The target was an acyl carrier protein from Pseudoteredinibacter isoporae, and the binder was a nanobody. Residues are numbered sequentially along each chain, not by an antibody scheme.

Target sequence: MGLDTVELVMWVEEEFDISLSDDEASVVLTVGDLAELIANKVNEKHGKRWTYIDPLPAVIDVLVKDYGVKREKISTASRIVDDLGLD

Starting nanobody: QVQLVETGGGLVQPGGSLKLSCAASGSTISGYIMGWYRQAPGKQRELVATMYSRGGTDSEDSVKGRFTISRDNAKNTVYLQMNSLKPEDTAVYYCNALLLKGGLKSYWGQGTQVTVSS

Here is the predicted structure of the unmutated complex.
């Protein structure tokens, strides 16, 4: 993973109070994949009943505000590295 | 604990306007990411508009330029101004309040029906 993706994973772990293994992080390709992984880990650790919809606005927010991604480029199918340009 | 109540739905003709309200009680919504979602029959619930906790708003491409999210802090209420309504906007509209820091909380309202029909 590049610096941006390492920082994104660290942000996710801090903001959602979860732990992501390197193996779990390595299979995330799209914004939707990340949101679904977050929801699953939050449900597992914190006993919530989230779907990918619940964390989605927060994921979009960090991509726009902290990584400068244009909002119109972001959908659940957008590839975090290949489409959105995180290194 | 936050309780959310949506109002303002109804039947409207294509091209018409509605303003939805989401009144919050139990806590101030100032630390929350507020969202409007909609669910049409047979479809998954989808994000429509967001008001971020740090400021700023956003709306999805399908409603961009037509729907605007706003808030009134004195009334602890979030709004969705819906203009130029189309039949494909027909759905139940839900308000959501998301808090990450301090508890990982996601609260939903009961929804309000919007029907766009000639």

The site was largely helical, with the target's F16, W50, I53 and P57 offering nonpolar surface beside charged E15, D54, D61 and R71. At the start, the binder's CDR3 lay against F16 and W50, its CDR2 reached D61 and R71, and its framework covered I53 and P57. All structures, and all verdicts on whether binding rose or fell, came from computation rather than measurement.

## Mutant 1

The Y52F, R54N, L98N, K101R mutant was predicted to bind less avidly than the starting design, our initial running best. The binder's Y52 had rested on the target's D61, and its L98 on W50. A polar asparagine may have suited that tryptophan poorly, but no reliable complex emerged to show it.

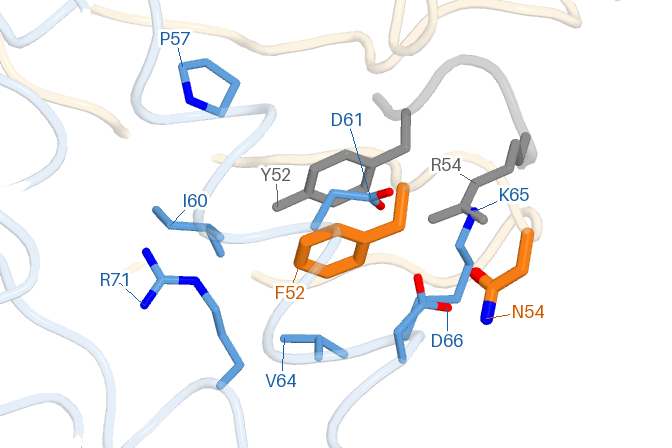
Y52F and R54N near the target's D61 and K65, with old side chains gray, new ones orange and target residues blue. These views use one predicted model apiece and draw its polar contacts as dashes; the text counts only contacts that most of the models share.

## Mutant 2

After R54T, G55A, N96R and L104Y, the binder was predicted to hold on far more tightly, and it became the running best. Where N96 had made no lasting contact, R96 formed a salt bridge with the target's D54 and hydrogen-bonded to its backbone. The binder's T54 met K65, Y104 extended its packing to D17 and V42, and A55 stayed clear.

The pose also shifted, bringing the binder's I33 and T50 onto the target's P57 while breaking the salt bridge from E60 to the target's R71. Pairing arginine with an acid plausibly helped, though no mutation was isolated.

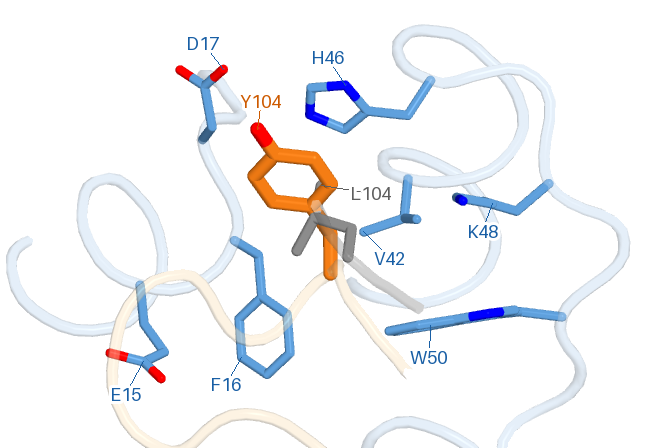
L104Y among the target's F16, D17, V42, H46 and W50.

## Mutant 3

Next came S53L with G103L, predicted to bind far more weakly than the running best. The binder's S53 had hydrogen-bonded to the target's D61, and the G103 backbone to E15. Both leucines merely grazed those acids, so lost polar contacts probably contributed.

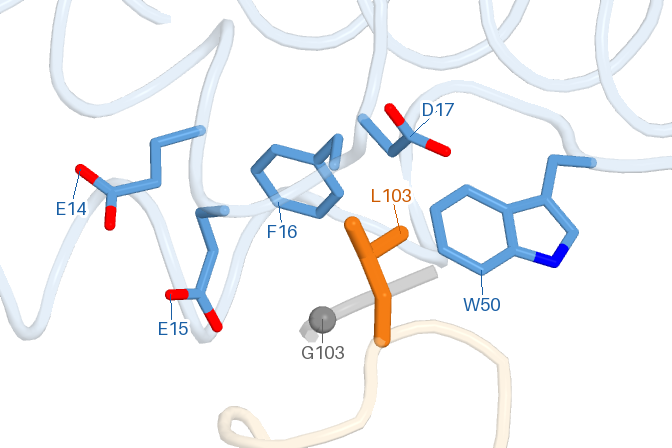
G103L near the target's E15 and F16.

## Mutant 4

After Y52K, G102K and Y104V, the modelled interface was far less stable. The binder's Y52 had spread across the target's P57, I60 and D61, whereas lysine hardly reached D61 despite its opposite charge. K102 found no partner, and the smaller V104 gave up D17 and V42. Added charge apparently could not replace packing.

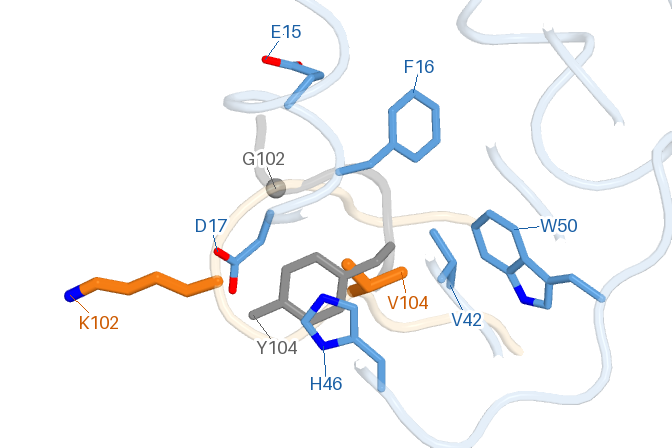
Y104V and G102K near the target's E15, F16 and W50.

## Mutant 5

Between the running best and the T54K, G102R, G103F variant, the predictions strongly favored the running best. Yet R102 gained a salt bridge to the target's D17, K54 stayed against K65, and F103 packed around W11 and F16 while keeping a backbone bond to E15. These contacts did not explain the loss.

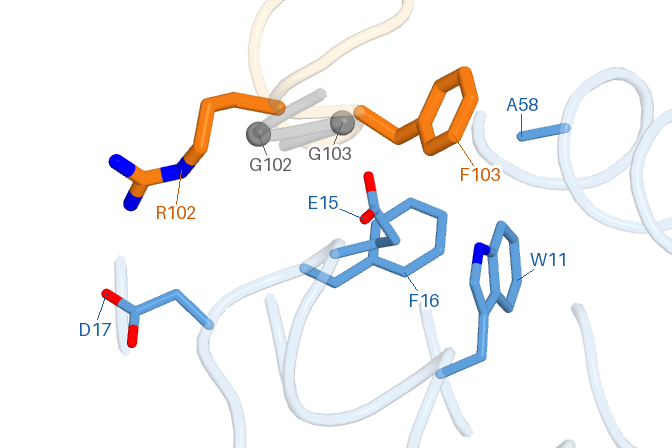
G103F and G102R near the target's W11, E15, F16 and D17.

## Mutant 6

The binder bearing L99H and Y104L was predicted to outperform the running best, and replaced it. H99, like the leucine before it, only brushed the target's E15. The restored L104 kept F16, V42 and H46, trading D17 and W50 for K48. This partly nonpolar patch apparently did not need an aromatic ring, though either mutation could have supplied the gain.

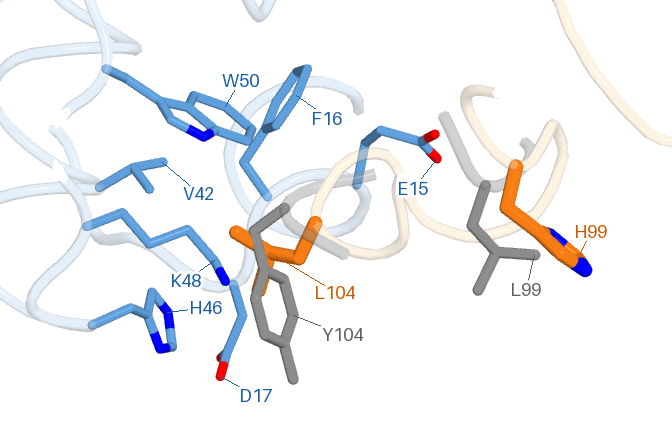
Y104L and L99H near the target's E15, F16, V42 and K48.

## Mutant 7

The H99L, G103H mutant was expected to bind far less avidly than the running best. L99 fell out of contact, H103 lost glycine's backbone bonding to the target's E15, and the binder's L104 left K48. CDR3 seemed to have loosened without gaining anything in return.

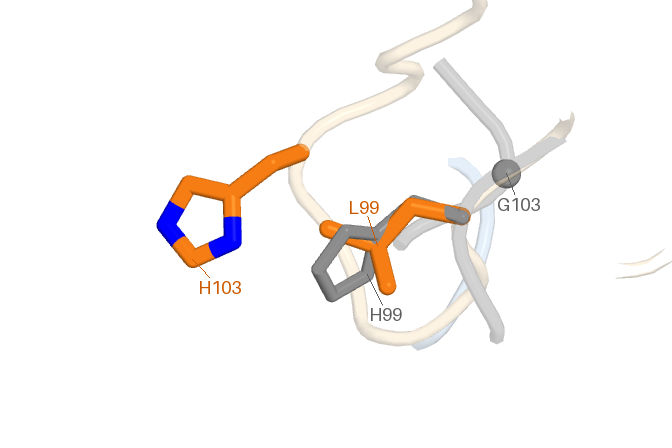
G103H and H99L, with the old binder laid onto the new pose and no target residue close enough to draw.

## Mutant 8

After T54Q, H99L and G103H, the predicted hold was far looser than the running best's. Q54 lay against the target's K65 as threonine had, while L99 and H103 made no stable contact. The binder's K101 picked up a backbone bond to E15, but S53 lost its own to D61. The pair shared with the previous mutant was the likelier culprit.

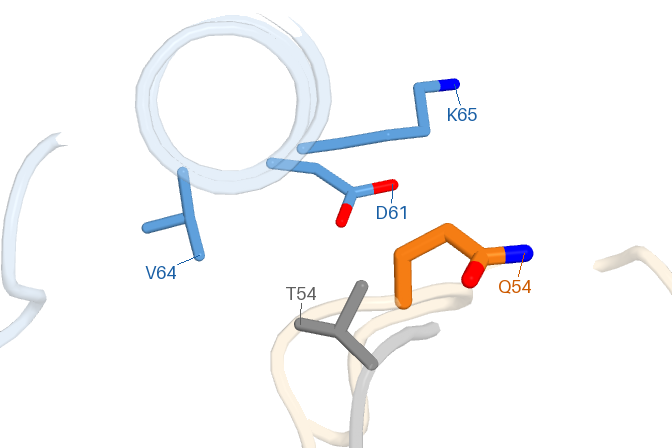
T54Q beside the target's D61, V64 and K65.

## Mutant 9

With T50L and L104F, computed binding was far weaker. The binder's T50 had sat on the target's P57, and its L104 against F16, V42, H46 and K48. A larger residue at 50 may have crowded the proline, but without a trustworthy pose that remained a guess.

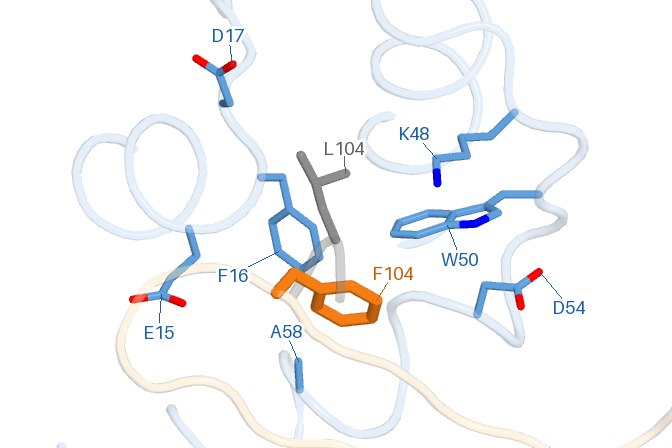
L104F near the target's F16, K48 and W50.

## Mutant 10

I33M and L104M left the predicted interface far less stable. M33 retained the target's P57, A58 and D61, while M104 lost only K48. However, the binder's G102 and G103 lost backbone bonds to E15. Flexible methionines perhaps positioned the loops less firmly than branched side chains.

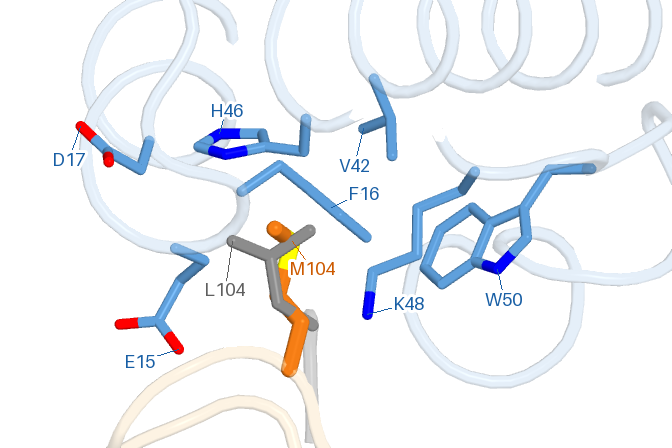
L104M among the target's F16, V42, H46 and K48.

## Mutant 11

Against the I33V, Y52T, G103S, L104P variant, the running best was by far the better predicted binder. No dependable pose emerged. Smaller residues at 33 and 52 may have uncovered the target's P57, and proline may have distorted CDR3 near E15.

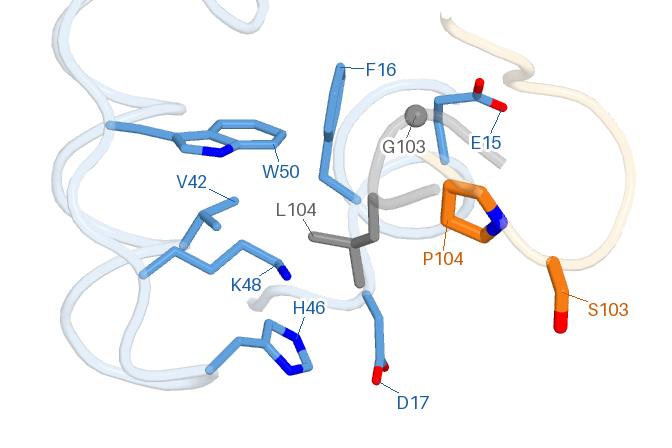
L104P and G103S near the target's E15 and F16, with the variant laid onto the earlier design's pose.

## Mutant 12

The binder bearing S53N, G103K and L104E fell far below the running best in predicted binding. N53 lost serine's hydrogen bonding to the target's D61, and K103 lost contact with E15. E104 abandoned F16, V42 and H46, as one might expect of a charge replacing a greasy side chain.

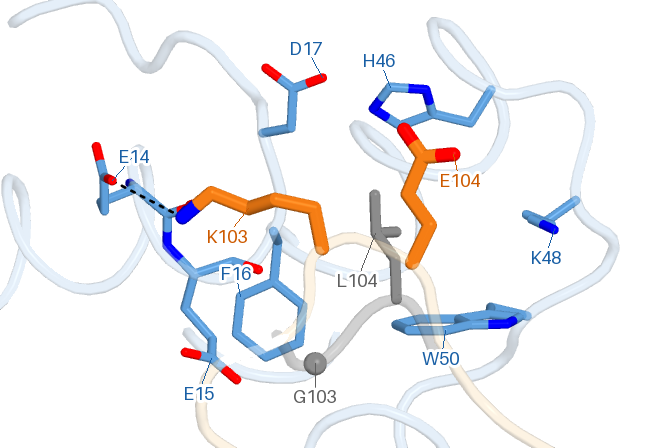
L104E and G103K near the target's E15, F16 and K48.

## Mutant 13

The Y52N, G102E mutant was predicted to bind far less avidly. N52 hydrogen-bonded to the target's D61 but surrendered P57 and I60, while E102 lost glycine's backbone bond to E15, and the pose moved. The new polar bond seemed a poor exchange for tyrosine's broad face.

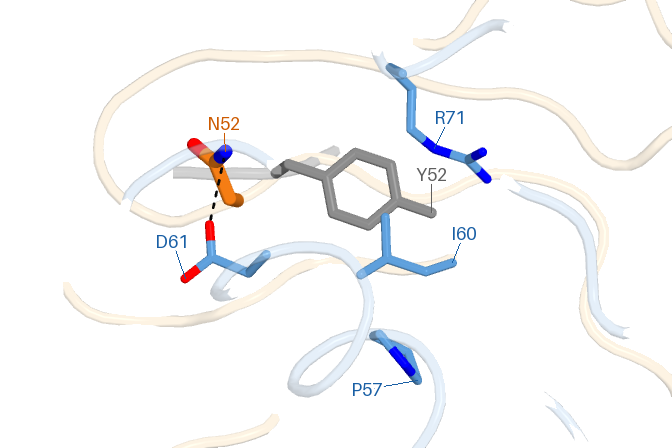
Y52N beside the target's P57, I60 and D61.

## Mutant 14

After S53D, G102F and G103D, the modelled grip was far looser. D53 scarcely met the target's D61, and neither F102 nor D103 kept glycine's bonding to E15. Placing acids near acids probably added repulsion.

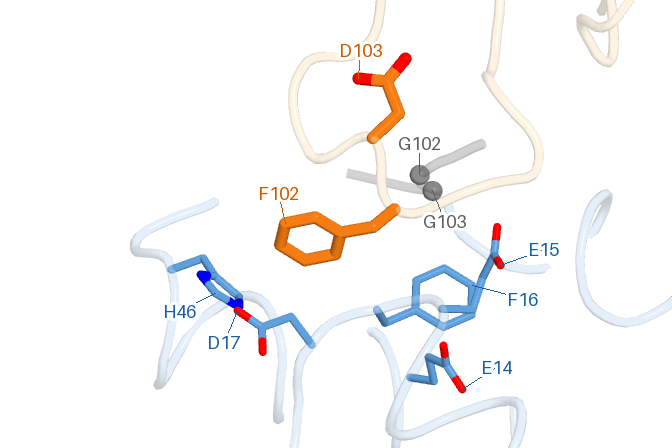
G103D and G102F near the target's E15 and D17, with the old binder laid onto the new pose.

## Mutant 15

With T54Q and A55G, predicted binding was stronger, and this became the running best. Q54 still met the target's K65, and position 55 remained out of contact. The binder's Y52 gained the target's R71, although L104 left K48. Glycine may have let CDR2 settle better, but the two mutations' shares were unresolved.

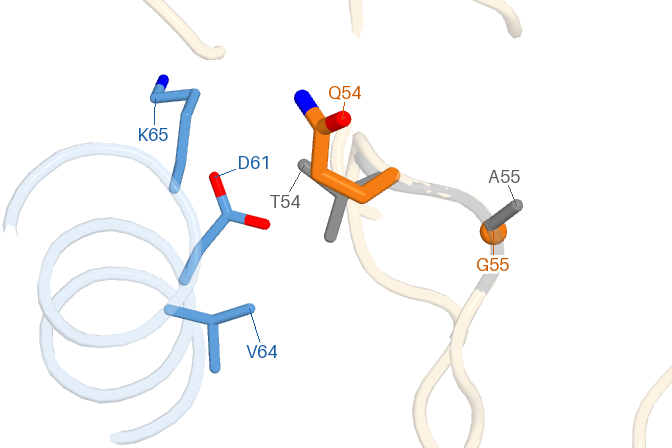
T54Q and A55G near the target's D61, V64 and K65.

## Mutant 16

After H99Y, G103H and K105V, the computed interface was more stable, and all three were carried forward. Y99 only skimmed the target's E15, V105 was as unengaged as lysine had been, and H103 lost glycine's bonding to E15.

Around them, however, CDR3 rearranged. The binder's L100 gained E15 and A58, and its K101 backbone bonded to E15, while L104 left V42 and H46. G103H had lost twice alongside H99L, so its effect probably depended on its neighbors.

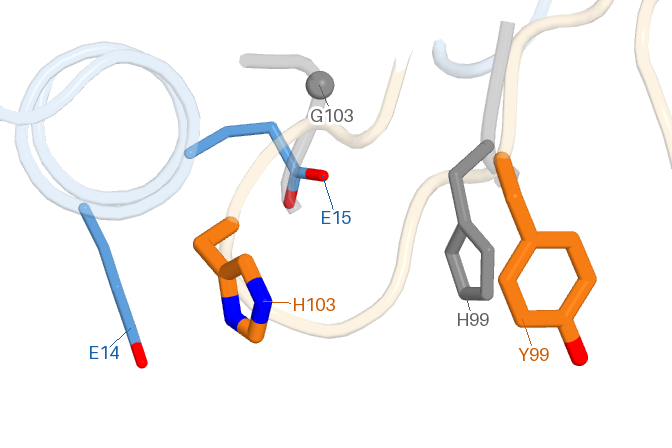
G103H and H99Y near the target's E14 and E15, with the old binder laid onto the new pose.

## Mutant 17

Of the running best and the Y52L, Y99V, L100F, G102L variant, the predictions greatly preferred the running best. The variant had no credible pose. It had replaced Y52's broad packing, L100's fit against the target's W11, E15 and A58, and a glycine bonded to E15, and any of these changes might have mattered.

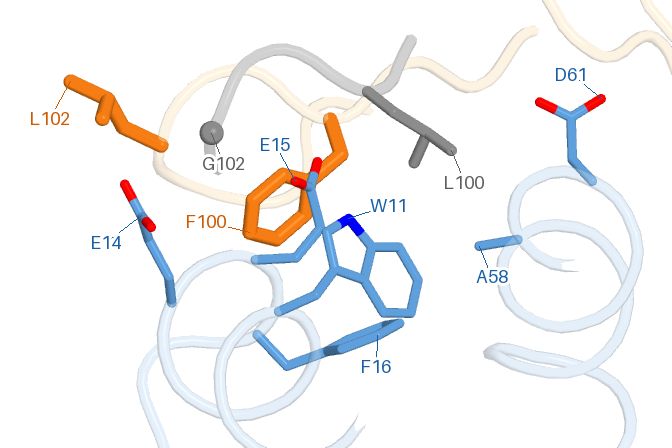
L100F and G102L near the target's W11, E15 and A58, with the variant laid onto the earlier design's pose.

## The overall best

Mutant 16 was the best design. It differed from the start by R54Q, N96R, L99Y, G103H and K105V, and was predicted to bind far better, with a confidently modelled interface.

Final sequence: QVQLVETGGGLVQPGGSLKLSCAASGSTISGYIMGWYRQAPGKQRELVATMYSQGGTDSEDSVKGRFTISRDNAKNTVYLQMNSLKPEDTAVYYCRALYLKGHLVSYWGQGTQVTVSS

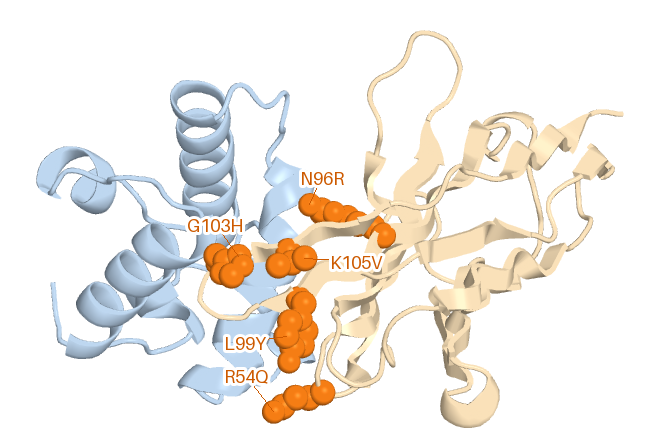
The final complex, with the target pale blue, the binder pale orange and side chains that differ from the start as orange spheres.

## What the target wanted

Because mutations came in groups, these preferences remained inferences. The predictions favored covering the target's P57 and its neighbors with the binder's I33, T50, L98 and aromatic Y52, and covering I53 with framework Y37 and L47. They also favored small, hydrogen-bonding S53 at the target's D61, Q54 against K65, positive R96 at D54 and negative D58 at R71.

At the CDR3 tip, they favored backbone hydrogen bonds to the target's E15, finally supplied by K101, G102 and L104, with leucines at 100 and 104 packing on W11 and F16. Position 103 accepted glycine or, with suitable neighbors, histidine. The changes to avoid were replacing Y52, S53 or G102 and putting acids at 53 or the CDR3 tip, since every mutant carrying one was predicted to bind worse.